Side-chain swaps in a nanobody against an MqsA family antitoxin

The target was a type II toxin-antitoxin system MqsA family antitoxin from a Deltaproteobacteria bacterium.

Target sequence: MKTCPTCGKGTLTRKTQRQQFRYQGKSLRYAQPGWWCAVCREGVLETGDMEETERLLYDFRATVDGYLTRAEMRRIRKKLGLTQAQAGALFGGGHNAFSRYESGAARPPKSTDALLRLLDTHPALLHEIPHGKAA

Starting nanobody, numbered sequentially along the chain: EVQLVESGGGLVQTGGSLRLSCTASGSISDFYFMGWYRQVPGTQYELVAGIYSGGSKNYEDSVKGRFTISRDNAKNTLYLQMNSLKPEDTGMYYCAGIDRETFRESWGQGTQVTVSS

Backbone model:
């Protein structure tokens, strides 16, 4: 049994507890697996506990900031018939850029985000972008 | 807004089984996360089982090995198979989900599960 490191009074139990994340005046309630204290409600998270929730929080922050989510970027890229390397060559940032955008390791430039949104609506415009190998 | 409707609750003896269903008015693929929550009156909502859009599942420790969450995207339905039921499983069970685009929570109205001794 582990004594709660925050309050010293409760015992940590393994469960999933509802949490609230606030960002830029917006809030998200979500389910966070972890070790939680019944007395003070604080928790201790293991690496595996954060995997899905980190992706959720990244997408929430992206949406609040006016960017596409990771899943939307992947969907649009695939709709356009592009590999991650081809998208990087076409939109800039190099062959690793879209791998990083789609994993959440980097946020795309606002111009790239805007162009993807336009191409989602008008995919035929892809061939108007001057790059010999991307089309 | 997607509506969620639970069914399958009822009265069952200890050791029995129930299968809860949660039918969505729209596509359940539009949820980043869906889960079953339960509440005994006067307590917090407790996640019993959850499933992320990528397929990862989470269970409360007290139900592991006894409960199974699953989904059928073609039927827009989330399931909770509850086996080896115990009196402490008694409560109101709610289906809930987080919309992947709006991040709003949608909650059903709940279905009562009562496990007698």
């Amino acid at each position: 049994m582990k004594t709660c490191p925050t309050c010293g009074k409760g015992t940590l139990t393994r469960k999933t507890q509802r949490q609230q994340f606030r960002y830029q005046g917006k809030s998200l309630r979500y389910a966070q697996p972890g070790w939680w204290c019944a007395v003070c409600r604080e928790g201790v998270l293991e690496t595996g506990d954060m995997e899905e929730t980190e992706r959720l929080l990244y997408d929430f922050r992206a949406t609040v900031d006016g960017y596409l989510t990771r899943a939307e970027m992947r969907r649009i890229r695939k709709k356009l018939g592009l590999t991650q390397a081809q998208a990087g060559a076409l939109f800039g940032g190099g062959h690793n850029a879209f791998s990083r955008y789609e994993s959440g390791a980097a946020r795309p430039p606002k111009s790239t985000d805007a162009l993807l949104r336009l191409l989602d609506t008008h995919p035929a415009l892809l061939h108007e972008i001057p790059h010999g190998k991307a089309a | 807004e997607v509506q969620l409707v639970e069914s399958g609750g009822g009265l069952v003896q200890t050791g029995g089984s129930l299968r809860l269903s949660c039918t969505a008015s729209g596509s359940i693929s539009d949820f980043y996360f869906m889960g079953w929550y339960r509440q005994v009156p006067g307590t917090q909502y407790e996640l019993v089982a959850g499933i992320y859009s990528g397929g990862s599942k989470n269970y409360e420790d007290s139900v592991k090995g006894r409960f199974t969450i699953s989904r059928d995207n073609a039927k827009n339905t989330l399931y909770l198979q509850m086996n080896s039921l115990k009196p402490e499983d008694t409560g109101m069970y709610y289906c809930a989900g987080i919309d992947r685009e709006t991040f709003r929570e949608s909650w059903g109205q709940g279905t009562q599960v009562t496990v007698s001794s």

All structures and effects on binding described here were computed, and none has been tested by experiment.

1. The first round swapped Y to R at position 52, in the binder's CDR2, and the predicted effect was strongly negative. The tyrosine had hydrogen-bonded to the backbone of target A31 and rested against target E52. Arginine might have paired with that glutamate, but the variant could not be placed reliably, suggesting that a positive charge was no substitute for the phenolic ring. The starting design remained the incumbent.

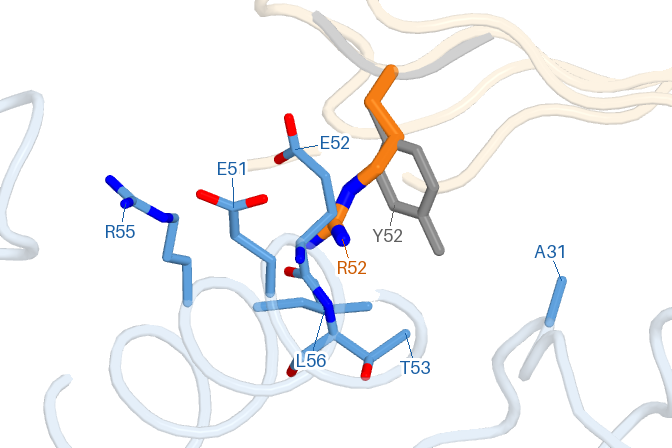
Y to R at position 52, overlaid on the incumbent's pose near target A31, E52 and T53, with the old side chain gray, the new one orange and target residues blue. Throughout, dashed lines are the polar contacts of just the one model drawn; a bond that most other predictions lack is treated as absent in the text.

2. Swapping Y to F at position 52 together with F to A at position 103 made the nanobody far less likely to bind, by the model. Binder F103, in CDR3, had lain against target L28, L56, D59, F60 and T63, a largely nonpolar patch suited to an aromatic ring. One swap removed that ring and the other removed the hydroxyl at 52. No dependable pose emerged, and either loss could have been responsible.

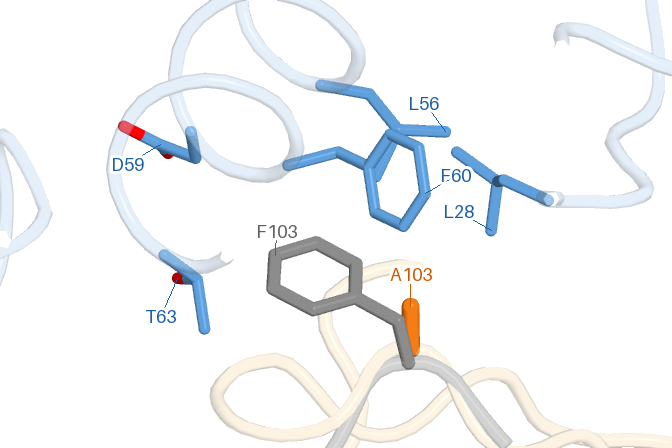
F to A at position 103, overlaid on the incumbent's pose among target L28, L56, D59, F60 and T63.

3. The next round combined Y to L at position 52 with F to Y at position 103, and the predicted effect was again strongly negative. Leucine offered no hydrogen bond to target A31, while tyrosine brought a polar group toward the patch around target F60. The binding mode was unresolved, and the paired swaps left the tolerance for tyrosine at 103 unknown.

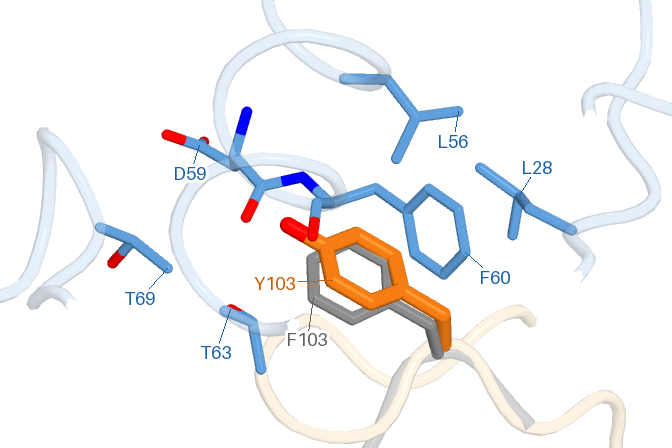
F to Y at position 103, overlaid on the incumbent's pose near target L28, L56, F60 and T63.

4. With Y to F at position 32 and Y to R at position 52, the model rated binding much less likely. Binder Y32, in CDR1, had touched target L56 and hydrogen-bonded to target R70, a bond phenylalanine cannot make. However, arginine at 52 had already been enough to unsettle the pose, so the same result here said little about position 32.

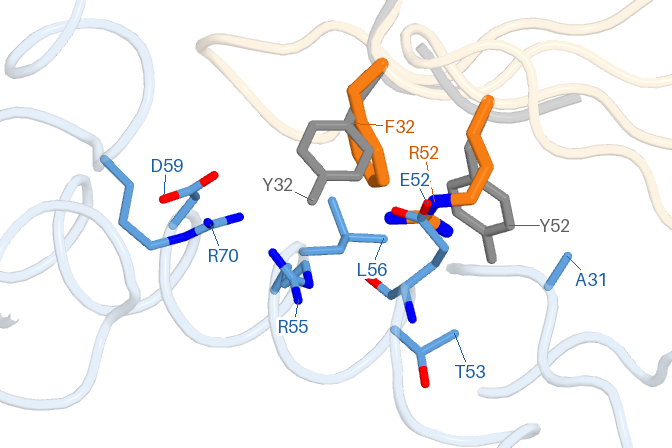
Y to F at position 32 and Y to R at position 52, overlaid on the incumbent's pose near target A31, E52, L56 and R70.

5. Swapping Y to A at position 32 and E to K at position 101 had a positive predicted effect, and the variant became the incumbent. In CDR3, binder E101 had sat close to the similarly charged target E72, whereas lysine lay against it and formed a salt bridge. Alanine at 32 gave up the bond to target R70 and only grazed target L56. Elsewhere, binder Y52 reached target T53 and binder N58 met target P33, while binder Q44 lost its hydrogen bond to target R41. Relief of charge repulsion was a plausible explanation, although neither swap was tested alone.

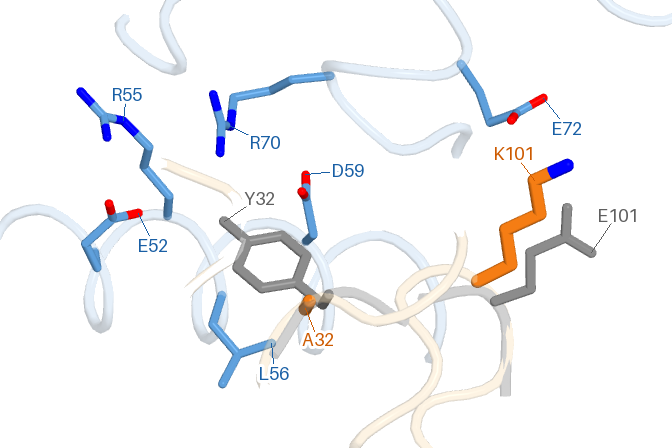
Y to A at position 32 and E to K at position 101, with target L56, R70 and E72.

6. A single swap of Y to M at position 52 left the new incumbent far less likely to bind, by the model. Tyrosine had been bonding to the target A31 backbone while resting on target E52 and T53. Methionine is sizeable but flexible, and the lack of a trustworthy pose suggested that nonpolar bulk alone did not suffice.

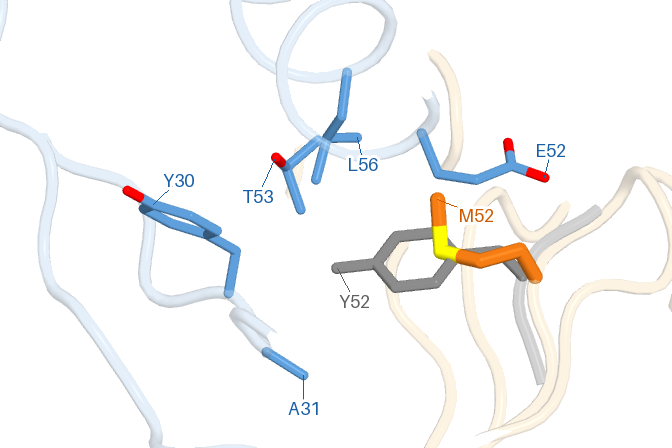
Y to M at position 52, overlaid on the incumbent's pose near target A31, E52 and T53.

7. The predicted effect of Y to V at position 52 with F to W at position 103 was strongly negative. Valine was probably too short to bridge the target's A31 strand and E52 helix as tyrosine had, and tryptophan enlarged the ring facing target L56 and F60. With no settled pose, this round could not separate the two effects.

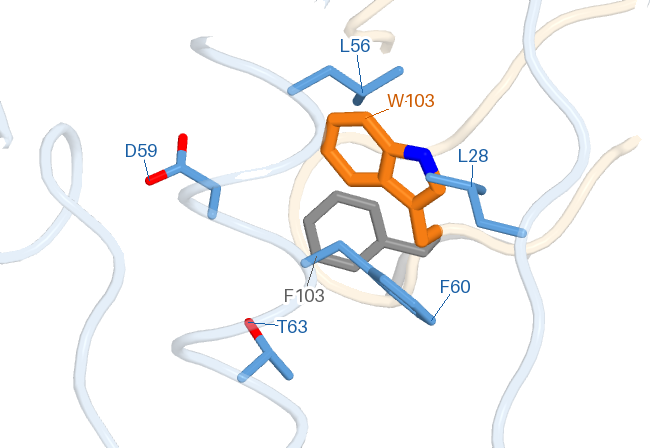
F to W at position 103, overlaid on the incumbent's pose among target L28, L56, D59, F60 and T63.

8. Two CDR2 swaps, Y to F at position 52 and Y to F at position 59, made binding far less likely in the model. Each removed only a hydroxyl, yet the complex could no longer be modeled with confidence. Binder Y59 had made no lasting target contact, which pointed toward the hydroxyl at 52, though a structural role for Y59 within the nanobody could not be excluded.

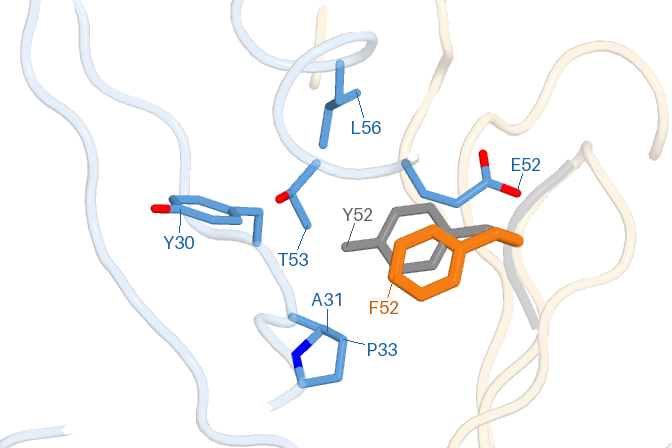
Y to F at position 52, overlaid on the incumbent's pose near target A31, E52 and T53.

9. In CDR3, I to Y at position 98 and E to Y at position 105 together had a large negative predicted effect. Binder I98 had rested against target Y30, and binder E105 had formed salt bridges with target R18 and R29. The variant had no reliable placement. Crowding at 98, loss of the charge complementing the arginines, or both could have accounted for this.

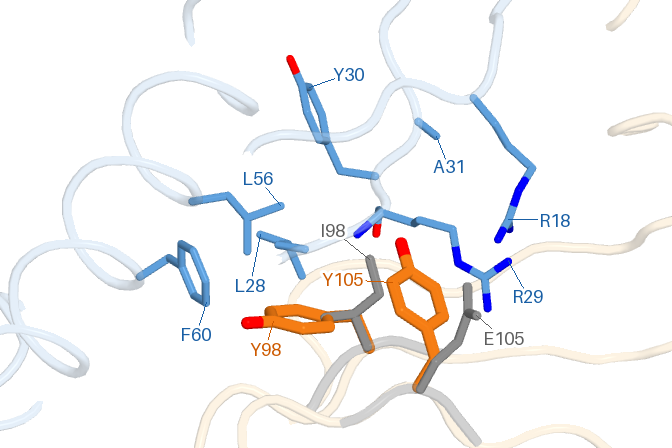
I to Y at position 98 and E to Y at position 105, overlaid on the incumbent's pose near target R18, R29 and Y30.

10. After swaps of F to L at position 33 and G to A at position 55, the nanobody was less likely to bind, by the model. Leucine in CDR1 kept phenylalanine's contact with target A31, and alanine in CDR2, like glycine, only brushed target E52. Binder D61 even gained a hydrogen bond to the target R14 backbone. These contacts did not explain the decline.

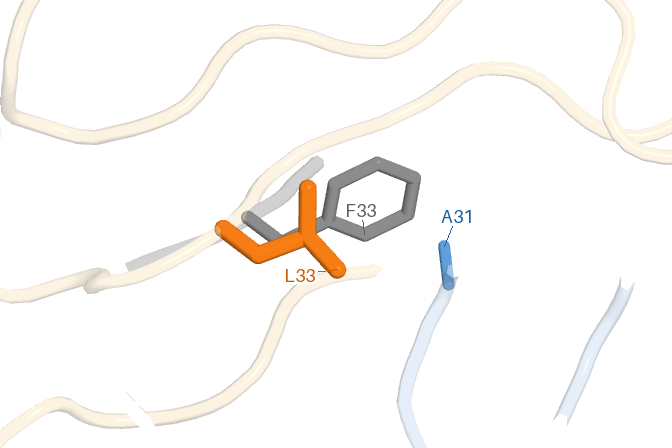
F to L at position 33, beside target A31.

11. The swap of I to V at position 28 had a positive predicted effect and was carried forward in a new incumbent. Neither side chain at this CDR1 position stayed in contact with the target, so the contacts offered no explanation. The smaller residue may have acted indirectly, through the shape of the loop.

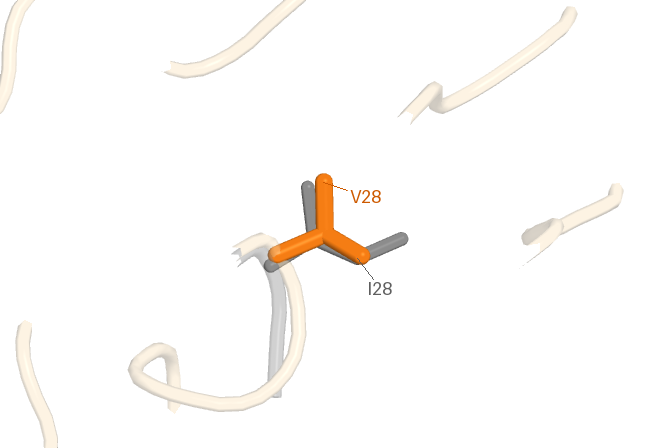
I to V at position 28, with no target residue near enough to be drawn.

12. Swapping Y to N at position 52 made binding much less likely, according to the model. Asparagine can form hydrogen bonds, but it lacks the reach and flat surface with which tyrosine had met target A31, E52 and T53. No convincing pose was found, implying that polarity alone was also insufficient.

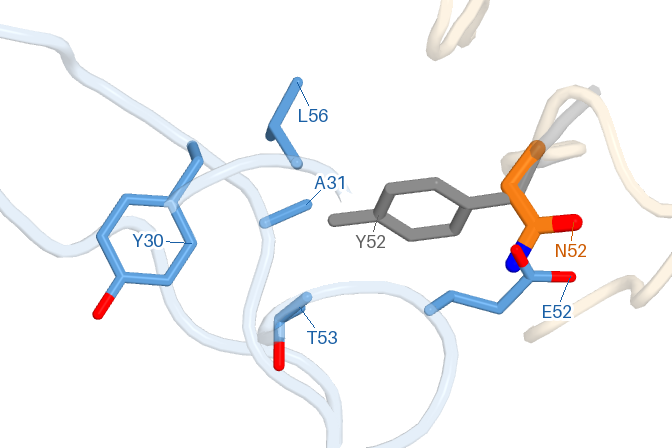
Y to N at position 52, overlaid on the incumbent's pose near target A31, E52 and T53.

13. For G to S at position 55 with I to V at position 98, the predicted effect was negative. Serine remained at the fringe of target E52, as glycine had been. Isoleucine had lain against target Y30 and L56, whereas the shorter valine merely skimmed target L28 and R29. Lost nonpolar contact was the more visible cause, but both declines involving position 55 had also removed its glycine, which may have mattered to the CDR2 turn.

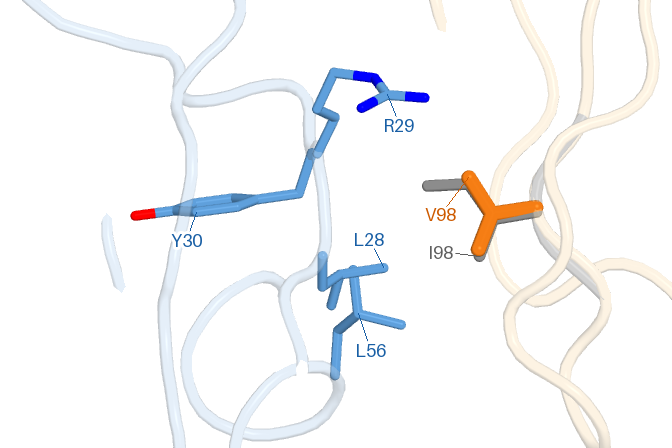
I to V at position 98, near target L28, R29, Y30 and L56.

14. The CDR2 swaps G to S at position 54 and N to L at position 58 made the nanobody more likely to bind, by the model, and this variant took over as incumbent. Serine hydrogen-bonded to target E52, which glycine had scarcely reached. Leucine kept the contact with target P33, presenting a nonpolar surface better suited to the proline ring. Framework E60 of the binder now lay against target K15 and hydrogen-bonded to target T16, including its backbone. Meanwhile, binder D61 left target R14, and binder Y52 lost both its contact with target T53 and its bond to A31, so that bond was apparently dispensable in this setting. The gain could not be assigned to either swap.

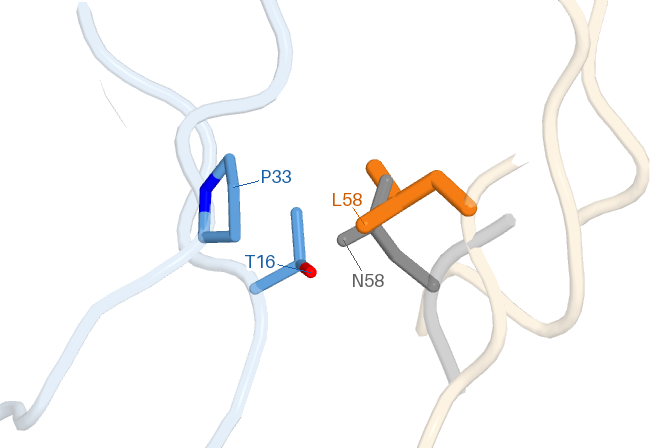
N to L at position 58, with target T16 and P33.

15. Made alone, F to W at position 103 had essentially no predicted effect, and the incumbent was retained. Tryptophan covered target L28, L56, D59, F60 and T63 as phenylalanine had, gaining a hydrogen bond to T63 but losing contact with target T69. The patch therefore seemed to accept a larger aromatic ring, which cast suspicion on the valine at 52 in round 7.

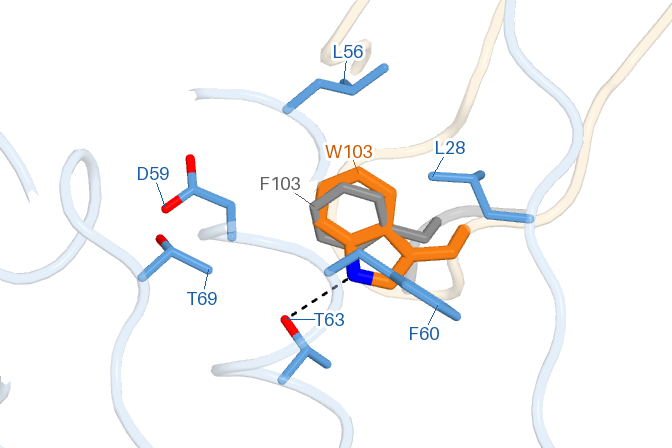
F to W at position 103, among target L28, L56, D59, F60, T63 and T69.

16. The predicted effect of Y to S at position 52 was strongly negative. In this incumbent the tyrosine simply rested against target E52, yet serine still left the pose undetermined. The ring's size and shape thus appeared to matter even without the bond to target A31, perhaps by supporting neighboring binder residues.

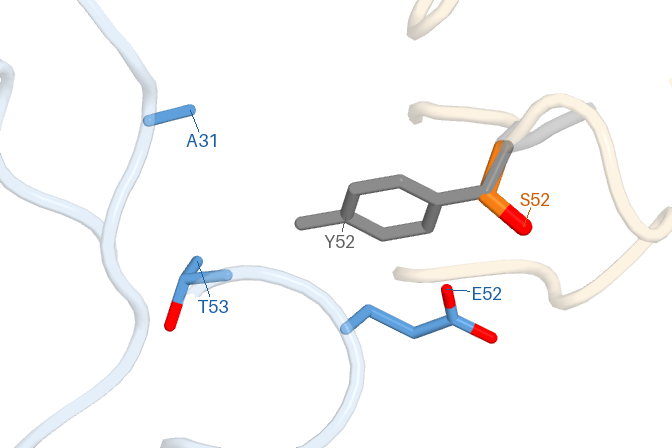
Y to S at position 52, overlaid on the incumbent's pose near target A31, E52 and T53.

17. With S to N at position 56 and F to S at position 103, the model judged binding less likely. Asparagine preserved the hydrogen bond to target E52 but fitted less closely against it. Serine at 103 touched target F60 and bonded to its backbone, leaving the rest of the patch uncovered. Binder F33, R100 and K101 gained contacts with target L56, T69 and E72, respectively, but these apparently did not compensate.

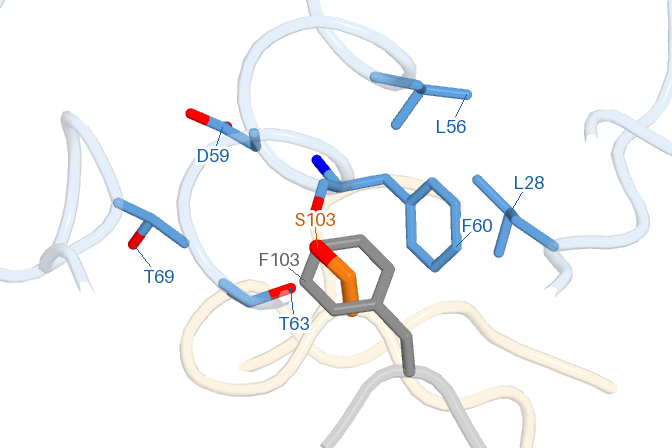
F to S at position 103, near target L28, L56, F60 and T63.

18. Swapping K to V at position 101 and F to N at position 103 had a large negative predicted effect. In the incumbent, binder K101 no longer bridged to target E72 and lay near the positively charged target R75. Valine removed that potential repulsion but made only glancing contact with target T63. Asparagine touched target F60 and hydrogen-bonded to T63, abandoning target L28, L56, D59 and T69. Loss of the aromatic ring was a likely contributor, although the valine may have added to the cost.

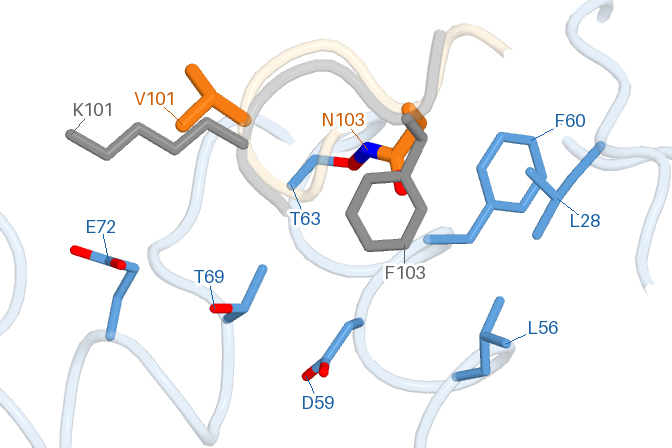
K to V at position 101 and F to N at position 103, near target L56, F60, T63 and E72.

The best design overall was the incumbent from round 14, carrying I to V at position 28, Y to A at 32, G to S at 54, N to L at 58 and E to K at 101. By the model, it was far more likely to bind than the starting nanobody, although confidence in its interface was only moderate.

Final sequence: EVQLVESGGGLVQTGGSLRLSCTASGSVSDFAFMGWYRQVPGTQYELVAGIYSSGSKLYEDSVKGRFTISRDNAKNTLYLQMNSLKPEDTGMYYCAGIDRKTFRESWGQGTQVTVSS

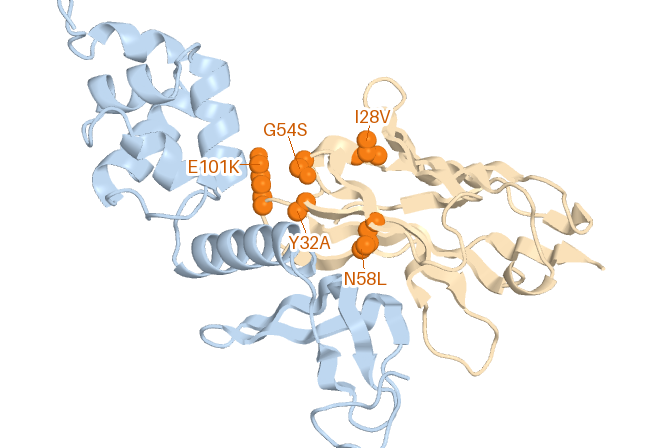
The final complex, with the target pale blue, the binder pale orange and the side chains that differ from the start shown as orange spheres.

Against this target, the predictions favored two aromatic anchors in the binder. One was tyrosine at 52, against target E52, since every variant that replaced it lost a reliable pose. The other was phenylalanine or tryptophan at 103, covering the patch around target L28, L56 and F60, where variants with small polar residues fared worse despite new hydrogen bonds.

Support for the other binder positions came from paired swaps or contacts alone. The favored design had serines at 54 and 56 bonding to target E52, and nonpolar side chains along the target's strands: F33 against A31, L58 against P33, and I98 against L28 and Y30. Binder E105 and framework Y37 engaged target R18, while framework L47 and E60 met target T16. Lysine at 101 accompanied a predicted gain over glutamate, but with target E72 and R75 both nearby, its benefit may depend on the pose. The predictions argued most firmly against replacing binder Y52, and more tentatively against shrinking F103, resizing I98, altering F33 or G55, and removing the negative charge at 105.